The surface that the binder covered on its target, a TraY domain-containing protein, comprised an exposed strand and a largely hydrophobic stretch of helices bordered by charged side chains. The 72-residue minibinder paired its own strand with the target's and laid two helices across the rest. Every structure described here, and every gain, loss or tie, was estimated by computation rather than measured.

Target sequence: MKQTYSIPVRLSDELMRKLLYVSEAEGRTPNNQFTFMLRNNIQYFEKVHGKISPATLAKYDLTPYAAPAETEPKQSETEEPHQ

Starting binder, the first lead: SKIVELTVTIPVDDSPEDRALLIFAILASKAFAGELDDSMSEEELLIGRAFAEGFVNNLLEIVKKLTGEDNQ

Predicted complex (target, then binder):
């Protein structure tokens, strides 16, 4: 089961408009277009500079970015099904 | 131009590739916010600079292809 993470990215409105335009033309959501291009940037970075070090990968505690299901008012209850 | 926010949602399994995607997204956000500084490691600064240059250039190249501006 995959964990979903949410990263706020602040862009100029001009760059955002370009991203939206490309996303529509390519048939992707803006999220998928951004991550698609980000993966390509990582591949290029690692080709030129080497793999990102384990120290850098381990530096960030990703727990604050985890996106639990927050979909309803405070009274919503999220219960994991028992097996 | 004004600043807008995109919340990038990344489904991650245990792969190192997905973790790298998250770290790169975090550093990209810092680069766009102007928050890269000398307190960060050399590798983090390199990632932030490479993203700011490469991602924007790549996006502009795709726009040029889609609009037919590559030779106009």
């Amino acid at each position: 089961m995959k964990q979903t993470y949410s990263i706020p990215v602040r862009l100029s409105d001009e760059l955002m408009r370009k991203l939206l335009y490309v996303s529509e033309a390519e048939g992707r959501t803006p999220n998928n277009q951004f991550t698609f291009m980000l993966r390509n940037n990582i591949q290029y970075f690692e080709k030129v500079h080497g793999k990102i070090s384990p120290a850098t990968l381990a530096k960030y505690d990703l727990t604050p970015y985890a996106a639990p299901a927050e979909t309803e008012p405070k009274q919503s209850e999220t219960e994991e099904p028992h097996q | 131009s004004k600043i807008v926010e995109l919340t990038v949602t990344i489904p991650v399994d245990d792969s190192p590739e997905d973790r790298a995607l998250l770290i790169f997204a975090i550093l990209a956000s810092k680069a766009f916010a102007g928050e890269l500084d000398d307190s960060m490691s050399e590798e983090e600064l390199l990632i932030g600079r490479a993203f700011a240059e490469g991602f924007v250039n790549n996006l502009l190249e795709i726009v040029k292809k889609l609009t037919g501006e590559d030779n106009q």

## Round 1: Positions 4, 32 and 35

Together, the swaps Val4Ile, Phe32Asp and Glu35Arg were predicted to destabilize the complex. Ile4 kept valine's contacts, but Asp32 lost the ring's packing against target Val9 and Leu15. Arg35 replaced a salt bridge to target Arg10 with a pairing of like charges. Either change could explain the setback, and the starting design stayed ahead.

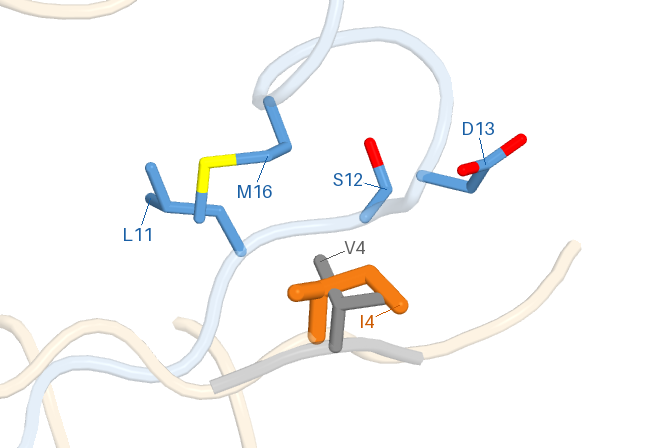
Val4Ile is shown near target Leu11, Asp13 and Met16, with the old side chain gray, the new one orange and target residues blue. Only one of the repeated predictions is pictured each time, with dashes for its possible hydrogen bonds; the text counts only contacts that most of the models share.

## Round 2: Positions 8, 19 and 43

For the Val8Leu, Arg19Trp and Glu43Asn variant, predicted binding was on par with the current lead, which was retained. Leu8 added contact with target Asn31, while Trp19 gave up hydrogen bonds to the target backbone and Asn43 lost those to target Ser53 and Thr56. Gains and losses may have cancelled.

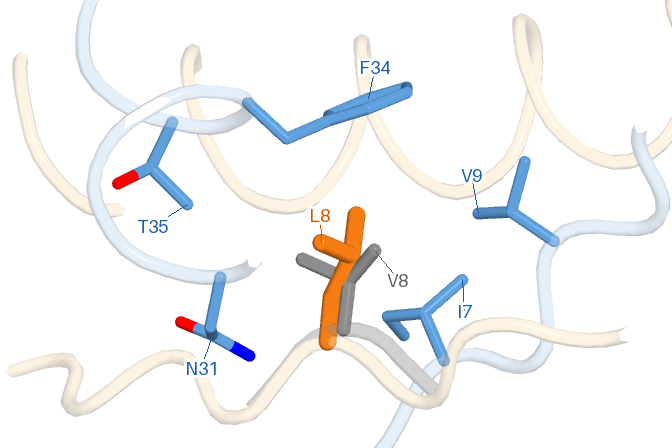
Val8Leu is shown with target Val9, Asn31 and Phe34.

## Round 3: Positions 12, 32 and 62

In terms of modelled binding, Val12Ala, Phe32Leu and Ile62Arg were jointly beneficial. Ala12 preserved the strand pairing, and Leu32 only grazed the target. Arg62, on the second helix, still lay against target Val22 and Met37 and added a salt bridge to target Glu26, despite the target's Arg28 nearby. That bridge plausibly helped, though it was not tested alone. All three swaps were carried forward.

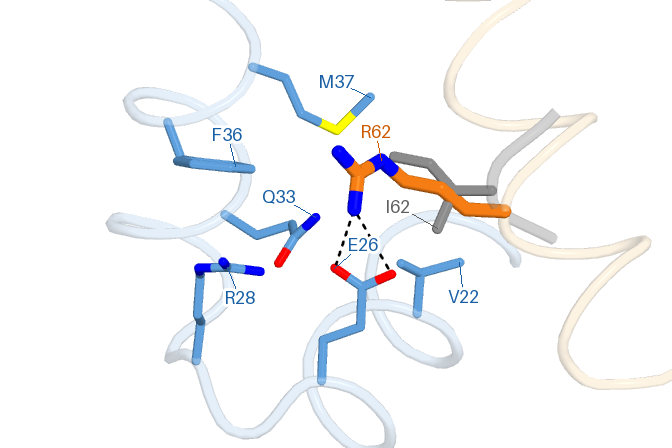
Ile62Arg is shown with target Val22, Glu26, Arg28 and Met37.

## Round 4: Positions 14, 24 and 46

Introducing Asp14Asn, Phe24Ala and Leu46Glu had a roughly neutral influence on predicted binding. Loop position 14 made no lasting contact either way. Ala24 lost target Phe45 and Ile52 but touched Leu38, and Glu46 largely withdrew from target Phe45 and His49. Binder Phe51 picked up target Ile42 and Phe45, perhaps compensating. None of the swaps was kept.

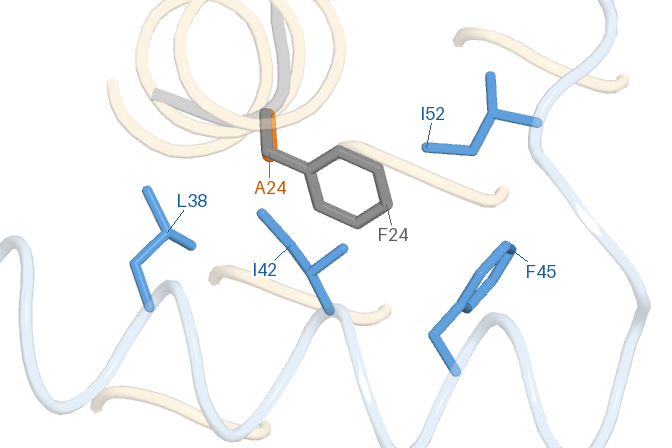
Phe24Ala is shown with target Leu38, Ile42, Phe45 and Ile52.

## Round 5: Positions 24 and 63

Phe24Tyr with Val63Ile stabilized the modelled complex. On the first helix, Tyr24 retained the ring's packing and used its hydroxyl to hydrogen-bond with target Glu46. The larger Ile63 reached beyond target Lys18 to Tyr21 and Val22. Either could have contributed, and both joined the current lead.

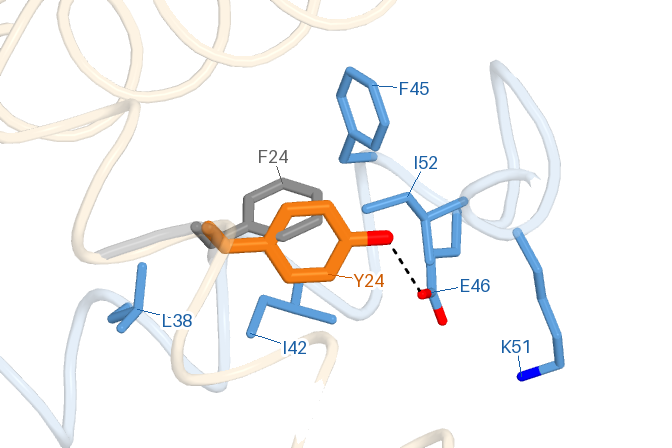
Phe24Tyr is shown with target Ile42, Phe45, Glu46 and Ile52.

## Round 6: Position 43

The Glu43Gly variant was predicted to bind far more weakly than the current lead and was dropped. Glycine lost the hydrogen bonds to target Ser53 and Thr56. Because Asn43 had lost them too without an overall penalty in round 2, glycine's tendency to loosen helices may also have mattered.

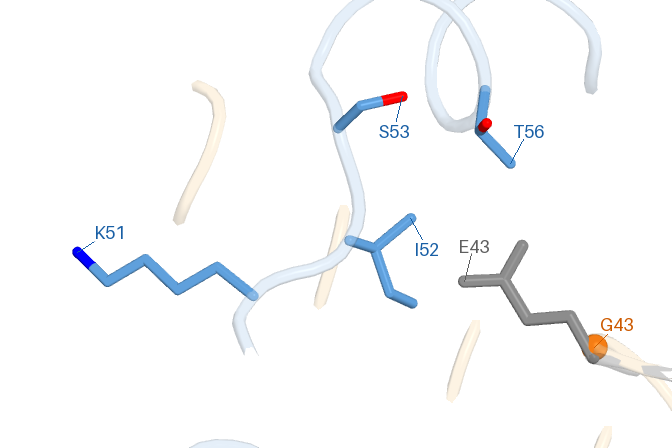
Glu43Gly is shown with target Ser53 and Thr56.

## Round 7: Positions 21, 27 and 63

As far as computed binding went, Leu21Ser, Leu27Pro and Ile63Leu were highly detrimental and were discarded. Ser21 surrendered most of the packing against target Leu38 and Arg39, whereas Leu63 kept isoleucine's partners. Position 27 had only brushed target Tyr60, but proline, lacking a backbone amide hydrogen, may have disrupted the binder's first helix.

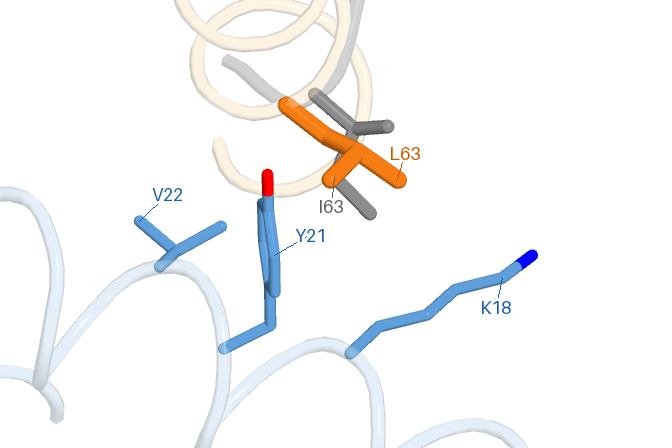
Ile63Leu is shown with target Lys18, Tyr21 and Val22.

## Round 8: Position 24

Tyr24Lys strongly disfavored predicted binding, so tyrosine stayed. Lysine still touched target Ile42 and Phe45, but lost Ile52 and the hydrogen bond to Glu46, forming no salt bridge in exchange. Its charge was probably costly in such hydrophobic surroundings.

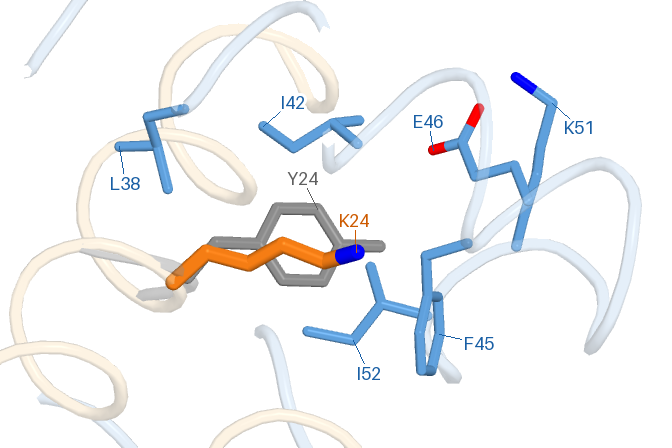
Tyr24Lys is shown with target Ile42, Phe45, Glu46 and Ile52.

## Round 9: Position 8

Val8Tyr was computed to destabilize the complex and was set aside. Tyrosine kept the backbone pairing with target Ile7 and gained a hydrogen bond to target Thr35, but no longer rested on target Val9. Since leucine had been tolerated in round 2, the ring may have been too bulky or polar for this strand position.

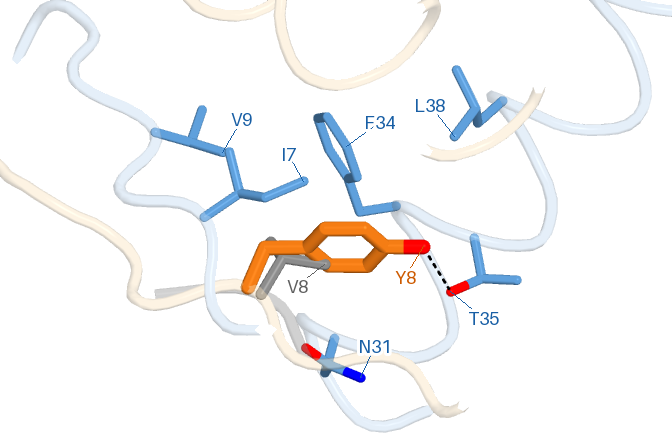
Val8Tyr is shown with target Ile7, Val9, Phe34 and Thr35.

## Round 10: Position 44

With Glu44Met, expected binding was far weaker than that of the current lead, which stood. Methionine still leaned on target Tyr60 but lost both the hydrogen bond to it and the salt bridge to target Lys59. This part of the second helix apparently depended on the carboxylate.

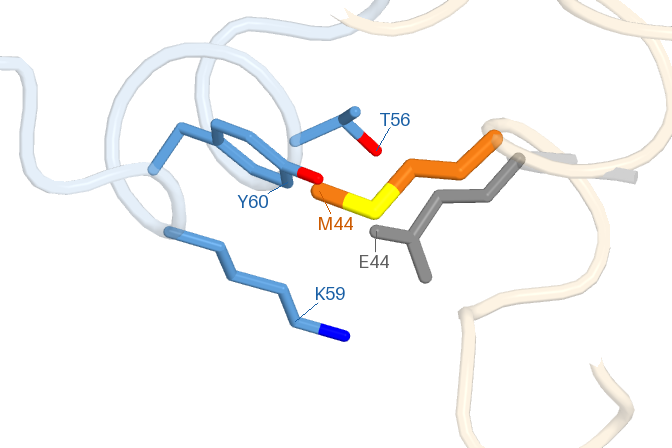
Glu44Met is shown with target Lys59 and Tyr60.

## Round 11: Positions 3 and 44

For predicted binding, Ile3Ser plus Glu44Tyr was very harmful, and neither was adopted. Ser3 lost most of the packing against the target strand at Arg10 and Leu11. Tyr44 hydrogen-bonded to the backbone of target Thr56 and Tyr60 but, like methionine, lacked the bridge to target Lys59. Both losses may have counted.

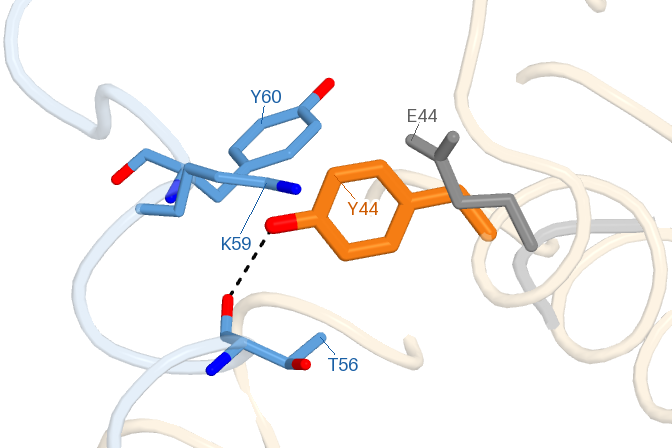
Glu44Tyr is shown with target Thr56, Lys59 and Tyr60.

## Round 12: Positions 24, 43 and 47

Combining Tyr24Phe, Glu43Asp and Ile47Val sharply disfavored modelled binding, leaving the current lead in place. Val47 still met target Phe45 and Ile52, but Phe24 could not hydrogen-bond to target Glu46, and the shorter Asp43 scarcely reached target Ser53 and Thr56. Even conservative swaps removed polar contacts, although their separate costs remained unresolved.

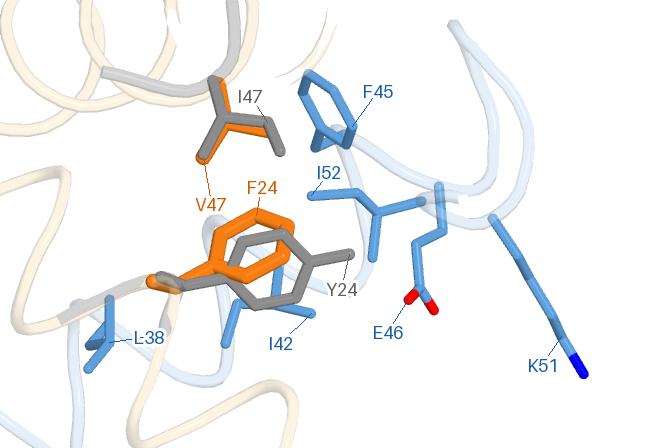
Tyr24Phe and Ile47Val are shown with target Phe45, Glu46 and Ile52.

## Round 13: Positions 22 and 63

Leu22Tyr and Ile63Met greatly destabilized the predicted complex and were not kept. Tyr22 exchanged contact with target Tyr5 for Tyr65, while Met63 touched the same residues as isoleucine. Binder Glu5, Ile10 and Pro11 also lost contacts, but these shifts did not clearly explain so large a decline.

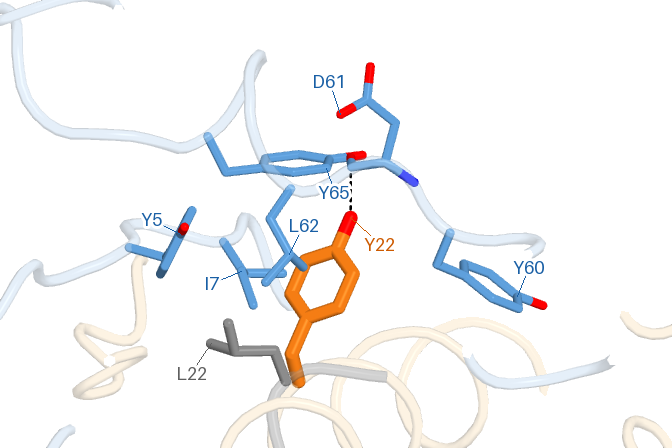
Leu22Tyr is shown with target Tyr5, Ile7, Leu62 and Tyr65.

## Round 14: Position 24

The Tyr24Ala variant had weaker computed binding than the current lead and was passed over. Alanine touched target Leu38 and Ile42 but could not reach Phe45, Glu46 or Ile52. Given alanine's tie with phenylalanine amid other swaps in round 4, tyrosine's advantage may have come from its hydroxyl. The penalty was milder than lysine's, suggesting that lost contacts cost less than a misplaced charge.

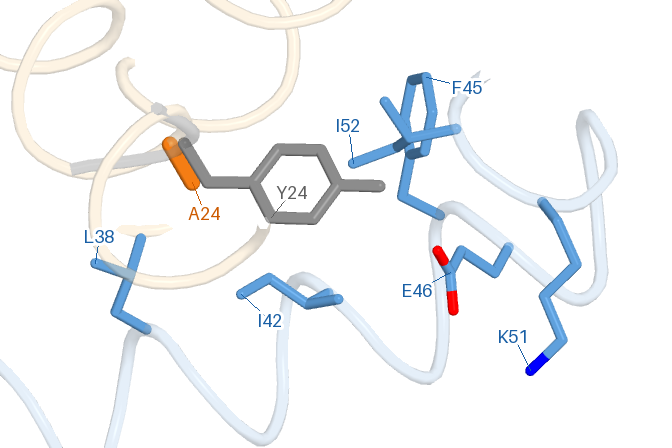
Tyr24Ala is shown with target Leu38, Ile42, Phe45 and Glu46.

## Round 15: Position 51

As for predicted binding, Phe51Met was beneficial and entered the current lead. Like phenylalanine, methionine nestled against target Leu38, Asn41, Ile42 and Phe45, and its backbone gained a hydrogen bond to that asparagine. The flexible side chain may have let the second helix settle more comfortably.

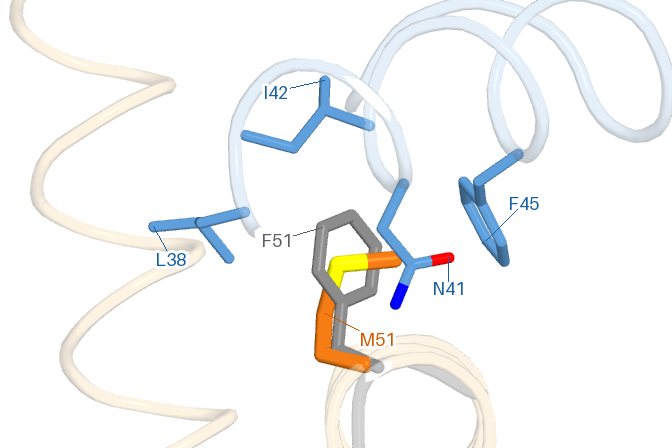
Phe51Met is shown with target Leu38, Asn41, Ile42 and Phe45.

## Round 16: Positions 7 and 13

Thr7Gln and Asp13Ile, in the binder's strand and following loop, disfavored computed binding and were left out. Gln7 added contacts with target Ser6 and Pro8, while position 13 switched from target Lys2 to Tyr5. Binder Asp18 also lost its salt bridge to target Lys2, which may have outweighed the additions.

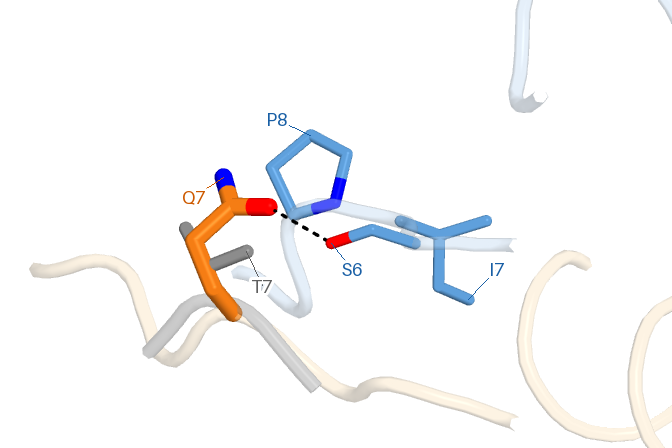
Thr7Gln is shown with target Ser6, Ile7 and Pro8.

## The final design

The best design, from round 15, carried Val12Ala, Phe24Tyr, Phe32Leu, Phe51Met, Ile62Arg and Val63Ile. It was predicted to bind far better than the start, with a confidently modelled interface.

Final sequence: SKIVELTVTIPADDSPEDRALLIYAILASKALAGELDDSMSEEELLIGRAMAEGFVNNLLERIKKLTGEDNQ

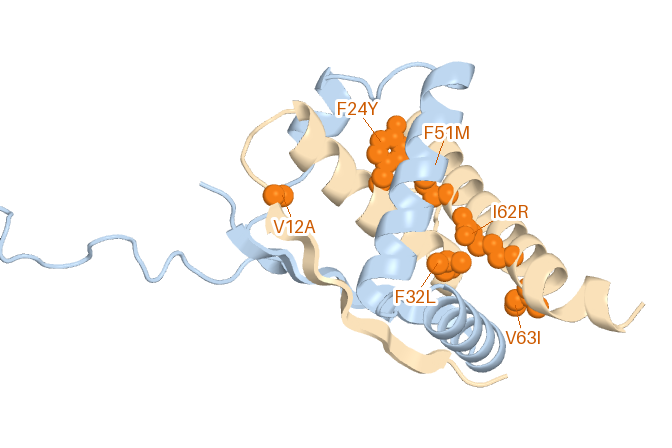
The final complex is shown with the target pale blue, the binder pale orange and side chains that differ from the start as orange spheres.

The predictions favored a binder strand paired along the target's, with an aliphatic residue at position 8, and hydrophobic helix faces that included Leu21, Leu22, Met51 and Ile63. Around that core, they favored matched polar groups: Tyr24 for target Glu46, Glu43 for target Ser53 and Thr56, and Glu44 for target Lys59 and Tyr60. Support for Glu35 facing target Arg10 and Arg62 facing target Glu26 came only from combined swaps, as did that for binder positions 21, 22 and 63. The predictions argued against tyrosine at binder position 8, lysine at 24, glycine at 43, removing the acid at 44 and, less certainly, proline within the first helix.